# Antibody substitutions against a Fis family regulator

A tryptophan on a β-strand, with acidic side chains nearby, marks this site on a Fis family transcriptional regulator from Colwelliaceae. The binder was an antibody Fv. Every structure and binding outcome described here was computed, and none was measured.

Target sequence: MNKQDKKFEKELIKALTHCCEQFKPEVDGFEWLTHTLNFSNIQQSIRIICVFESNIQLSNAIDKDDLTRMSNALVDCLKQLGITIKKPTQHIIFDSEENCDASHQGNWQQRLSEQYS

Starting Fv: VH: EVKLVESGEGLVKPGGSLKLSCAASGFTFSLYAMSWVRQTPEKRLDWVAYIRTSGIFKYYADTVKGRFTISRDNARNTLYLQMSSLKSEDTAMYYCTRLKRFGFYLVMDVWGTGTTVTVSS VL: DIVMTQSQKFMSTSVGDRVSVTCKASQNIADNLAWYQQKSGQSPKVVIYSASTRFSGVPDRFTGSGSGTDFTLTISNVQSEDLAEYFCHQTYNNLWTFGGGTKLEIK

Numbering is sequential along each chain. Antibody residues are labelled heavy or light, and all others belong to the target. Each candidate was made from the best design so far, called the parent.

## 1. Heavy R52N/F57P

In CDR-H2, heavy Arg52 formed salt bridges with Glu97 and Asp101, while heavy Phe57 lay against Glu53, Ser54 and Glu98. When R52N/F57P was introduced, the predicted complex was far weaker. No reliable pose emerged. Lost charge pairing, lost aromatic surface or a proline-distorted loop could each have contributed.

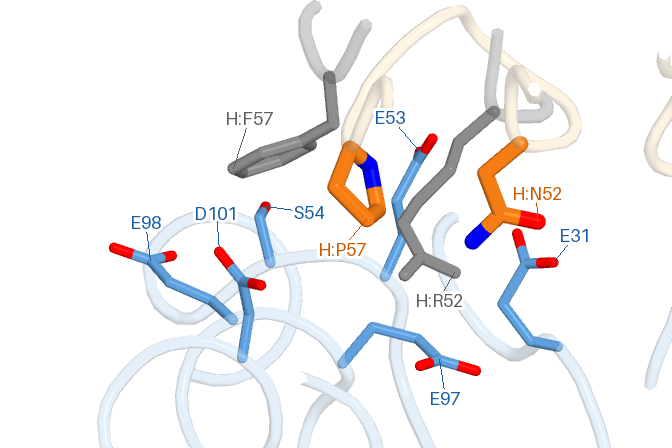
Heavy R52N/F57P near Glu53, Glu97 and Asp101, with old side chains gray, new ones orange and target residues blue. Each close-up shows one of several predicted models, with close polar atoms joined by dashes; the discussion ignores those that don't recur across predictions.

## 2. Light A30Y

Light Ala30, in CDR-L1, only grazed Gln109. The modelled interface after A30Y was plausibly as stable as before, and the parent stayed. The tyrosine rested on Gln109, and heavy Leu31 gained contact with Pro25, but this extra surface apparently added little.

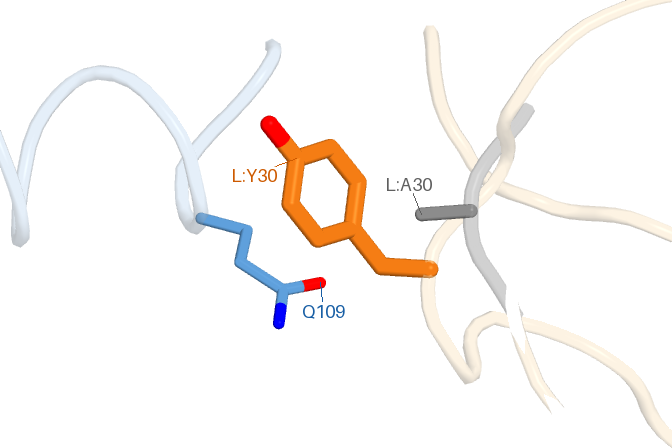
Light A30Y beside Gln109.

## 3. Heavy G55K/F57K

Heavy Gly55 brushed Glu53, close to where heavy Phe57 sat. Given G55K/F57K, the candidate was expected to fall far short of the parent in binding. It could not be placed with confidence. Lysines might seem suited to an acidic patch, but perhaps could not replace the glycine's backbone freedom or the ring's flat surface.

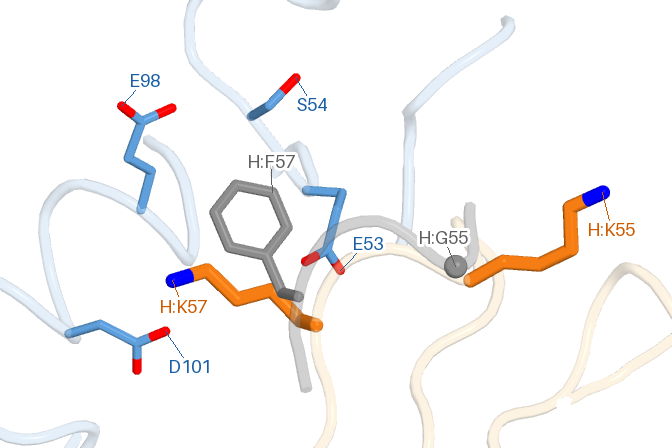
Heavy G55K/F57K near Glu53, Ser54 and Glu98.

## 4. Heavy R52D/F104T

Heavy Arg52 paired with Glu97 and Asp101, and heavy Phe104, in CDR-H3, nestled among Trp32, Trp108, Gln109 and Leu112. Given R52D/F104T, predicted binding dropped sharply. The pose was uncertain. Aspartate probably met repulsion from the acids, and threonine offered the tryptophans less nonpolar surface.

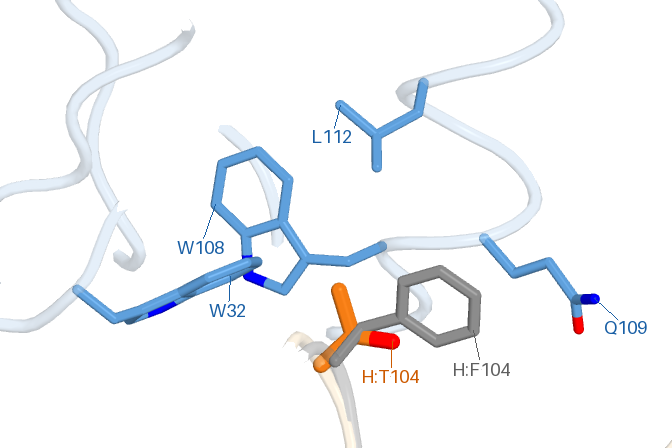
Heavy F104T, laid onto the parent's pose, with Trp32, Trp108, Gln109 and Leu112.

## 5. Heavy R52K/F104G

The same heavy residues changed again: Arg52 at the acids and Phe104 at the tryptophans. Set against the parent, the R52K/F104G candidate was inferior in computed binding. Again there was no dependable pose. Lysine kept the charge, but glycine left nothing to cover the hydrophobic patch, and either change may have mattered.

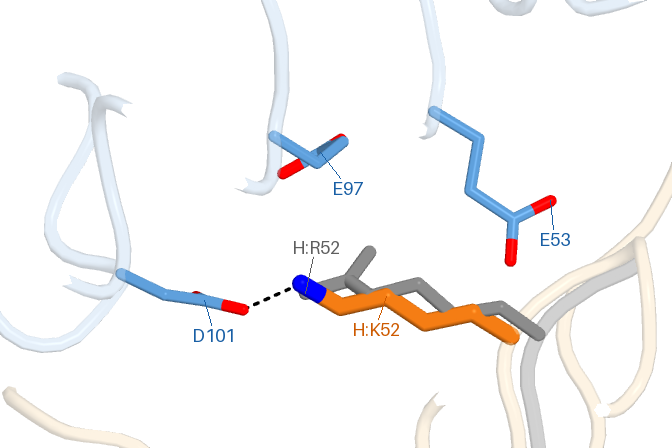
Heavy R52K near Glu53, Glu97 and Asp101.

## 6. Heavy F104I

Here heavy Phe104, which touched both tryptophans, Gln109 and Leu112, changed alone. When F104I was introduced, the predicted complex was far tighter, and this candidate became the parent.

Isoleucine kept Trp32, Trp108 and Gln109 but gave up Leu112. Light Asp31 gained a hydrogen bond to Gln109, while light Tyr92 lost a backbone hydrogen bond to Asn107. A compact, branched hydrophobe probably fitted the patch better than the ring.

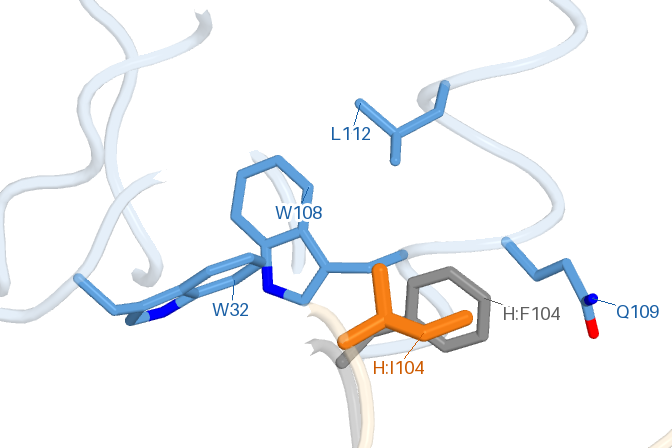
Heavy F104I among Trp32, Trp108, Gln109 and Leu112.

## 7. Heavy L31H/Y59R

Heavy Leu31, in CDR-H1, now skimmed Lys24 and Pro25, and heavy Tyr59 lay against Asp101 and hydrogen-bonded to it. The modelled interface after L31H/Y59R was plausibly much less stable.

The histidine hardly reached Lys24, the arginine formed a salt bridge with Asp101, and light Asp31 lost its bond to Gln109. The new charge pair may have been a poor trade for a ring that both packed and bonded.

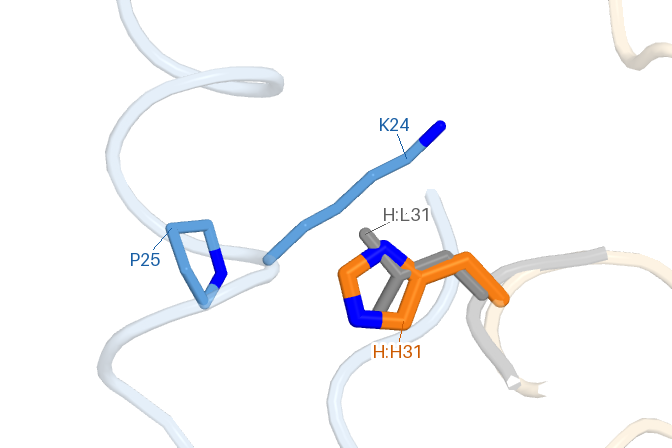
Heavy L31H beside Lys24 and Pro25.

## 8. Heavy L31G/R52L

Heavy Leu31 made only glancing contacts, whereas heavy Arg52 still held its salt bridges to Glu97 and Asp101. Given L31G/R52L, the candidate was expected to surpass the parent in binding, and both substitutions were carried forward.

The glycine just grazed Lys24, and heavy Leu52 packed against Glu31, Glu53 and Glu97. Heavy Thr53 gained backbone hydrogen bonds to Glu31 and Glu53, and heavy Ser54 bonded to Gln57, though heavy Phe57 left the target's Ser54. The shorter side chain at heavy 52 may have let CDR-H2 settle into these bonds.

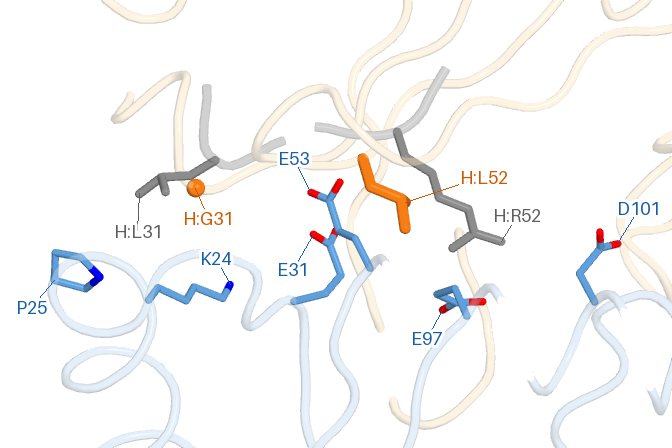
Heavy L31G/R52L with Lys24, Pro25, Glu31, Glu53 and Glu97.

## 9. Heavy G31L/I56V

Heavy Gly31 scarcely met Lys24, while heavy Ile56 touched Gln57 and made a backbone hydrogen bond to Glu53. Given G31L/I56V, predicted binding rose, making this the parent.

The restored leucine now packed against Lys24 and Pro25, with a backbone hydrogen bond to Lys24. Valine kept the isoleucine's contacts. The firmer CDR-H1 contact was a likely contributor, though neither change was tested alone.

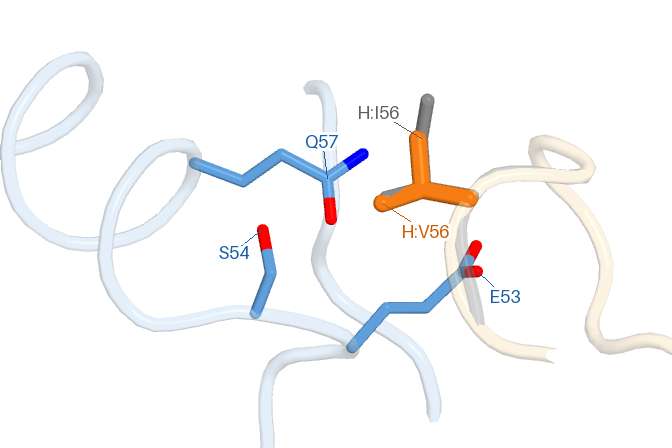
Heavy I56V near Glu53, Ser54 and Gln57.

## 10. Heavy L52K

Heavy Leu52 lay against Glu31, Glu53 and Glu97. Compared with the parent, the L52K candidate was far inferior in computed binding.

Lysine recovered the salt bridges to Glu97 and Asp101. However, heavy Leu31 lost its backbone hydrogen bond to Lys24, heavy Thr53 its backbone bond to Glu31, and heavy Ser54 its bond to Gln57. Salt bridges must repay the cost of stripping water from charges, and these apparently could not also offset the disturbed neighbors.

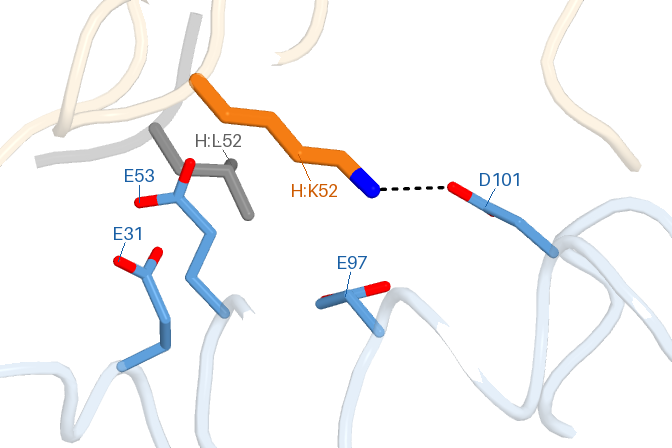
Heavy L52K with Glu31, Glu53, Glu97 and Asp101.

## 11. Heavy R101Y/G103I

In CDR-H3, heavy Arg101 leaned on Trp32 and paired with Glu97, while heavy Gly103 brushed Trp32. When R101Y/G103I was introduced, the predicted complex was far weaker. No trustworthy pose was found. The salt bridge was no longer possible, and a bulky hydrophobe at heavy 103 may have crowded the target's strand.

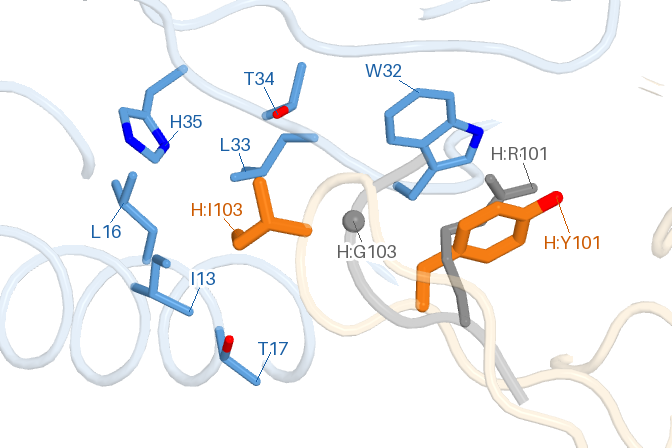
Heavy R101Y/G103I near Trp32, Leu33 and Thr34.

## 12. Heavy S54R/G103D

Heavy Ser54 hydrogen-bonded to Glu53 and Gln57, and heavy Gly103 offered Trp32 only slight contact. The modelled interface after S54R/G103D was plausibly more stable, so both substitutions passed into the parent.

The arginine reached a target loop, hydrogen-bonding to the backbone of Lys24, Val27 and Phe30 and forming a salt bridge with Asp28. It kept the backbone bond to Glu53. The aspartate hydrogen-bonded to Thr34, and light Asp31 regained Gln109. Arginine's branched tip suits a cluster of backbone carbonyls, but either substitution could have supplied the gain.

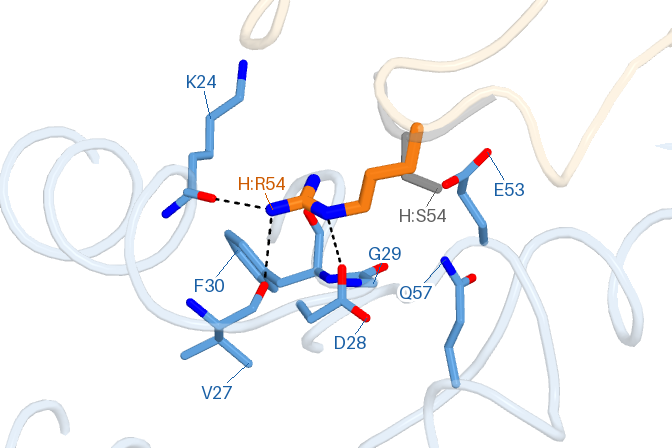
Heavy S54R with Lys24, Val27, Asp28, Gly29 and Phe30.

## 13. Heavy R101Y with light A30Y

Heavy Arg101 spanned Trp32 and Glu97, and light Ala30 sat just within reach of Gln109. Given R101Y/A30Y, the candidate was expected to fall short of the parent in binding.

Heavy Tyr101 touched Glu31 and hydrogen-bonded to Trp32 and Glu97, while light Tyr30 rested on Gln109. Heavy Ile104 shifted from Trp108 toward Thr34, and light Asp31 lost Gln109. Neutral hydrogen bonds may have replaced the salt bridge poorly, although the light-chain change could also have contributed.

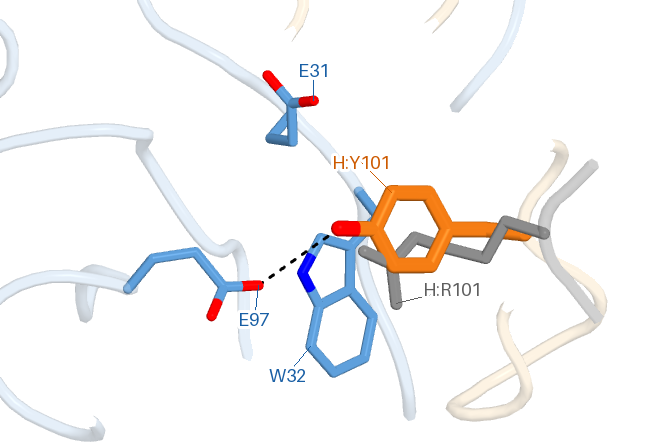
Heavy R101Y beside Glu31, Trp32 and Glu97.

## 14. Heavy L52R/V56L

Heavy Leu52 covered Glu31, Glu53 and Glu97, while heavy Val56 touched Glu53 and Gln57 and bonded to Glu53 through the backbone. Given L52R/V56L, predicted binding dropped steeply.

Arginine paired again with Glu97 and Asp101, but heavy Leu56 kept only its packing against Glu53. Heavy Leu31 stopped packing against Lys24 and Pro25, and heavy Thr53 lost its backbone bond to Glu31. As with lysine, a long cation at heavy 52 seemed to unseat its neighbors.

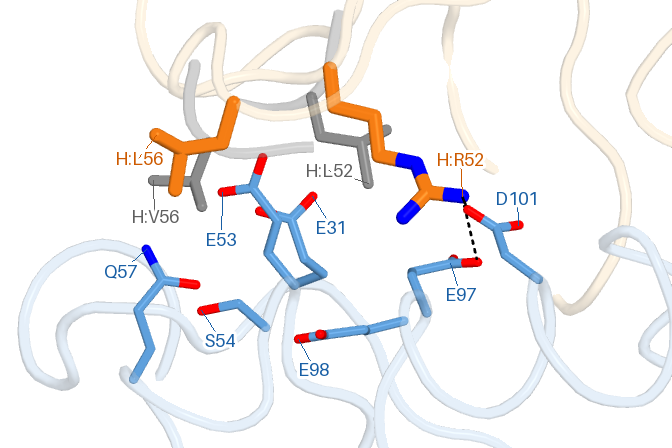
Heavy L52R/V56L near Glu53, Gln57, Glu97 and Asp101.

## 15. Heavy V56L with light A30Y

Heavy Val56 sat against Glu53 and Gln57, and light Ala30 grazed Gln109. Set against the parent, the V56L/A30Y candidate was inferior in computed binding.

Leucine preserved the valine's contacts, so these did not explain the decline. The tyrosine packed against Gln109, and light Asp31 again lost its bond there, suggesting that the two competed for this glutamine.

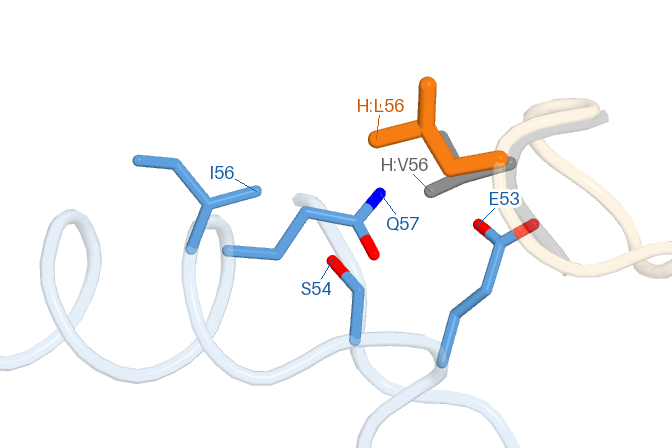
Heavy V56L near Glu53, Ser54 and Gln57.

## The resulting design

Candidate 12 was the best overall, carrying heavy R52L/S54R/I56V/G103D/F104I and an unchanged light chain. It was predicted to bind far better than the starting Fv, with a confidently modelled interface.

Final Fv: VH: EVKLVESGEGLVKPGGSLKLSCAASGFTFSLYAMSWVRQTPEKRLDWVAYILTRGVFKYYADTVKGRFTISRDNARNTLYLQMSSLKSEDTAMYYCTRLKRFDIYLVMDVWGTGTTVTVSS VL: DIVMTQSQKFMSTSVGDRVSVTCKASQNIADNLAWYQQKSGQSPKVVIYSASTRFSGVPDRFTGSGSGTDFTLTISNVQSEDLAEYFCHQTYNNLWTFGGGTKLEIK

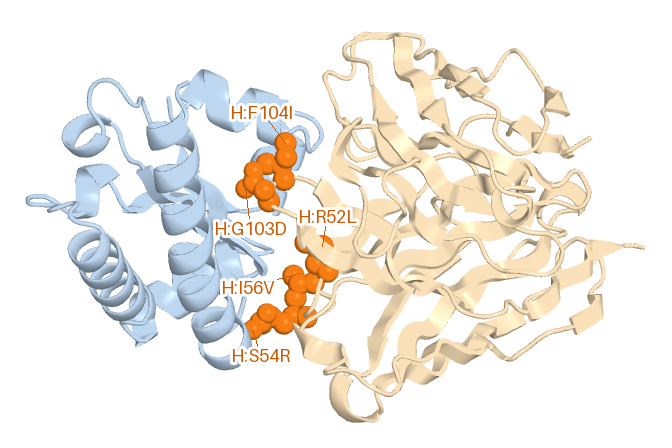
The final complex, with the target pale blue, the Fv pale orange and side chains that differ from the start as orange spheres.

## What the target wants

The predictions favored a compact hydrophobe, isoleucine, at heavy 104 against Trp32 and Trp108, and leucine at heavy 52 among the glutamates. These were the preferences supported by single substitutions.

Less directly, they favored arginine at heavy 54 for the Asp28 loop, arginine at heavy 101 for Trp32 and Glu97, and aspartate at heavy 103 for Thr34. The best model also used heavy Leu31 at Lys24 and Pro25, heavy Thr53 at Glu31, heavy Val56 and Phe57 around Glu53, and heavy Tyr59 at Asp101. Polar light-chain residues bonded to Asp101, Gln105, Asn107 and Gln109.

The predictions argued against long cations at heavy 52 and found no benefit in tyrosine at light 30. Candidates that removed the ring at heavy 57 or 59, replaced heavy Arg101, or put leucine at heavy 56 or a small residue at heavy 104 also fared worse, though always alongside another change. Although the site is acidic, added positive charge was favored only in a design where it also met the target's backbone and spared the surrounding backbone hydrogen bonds.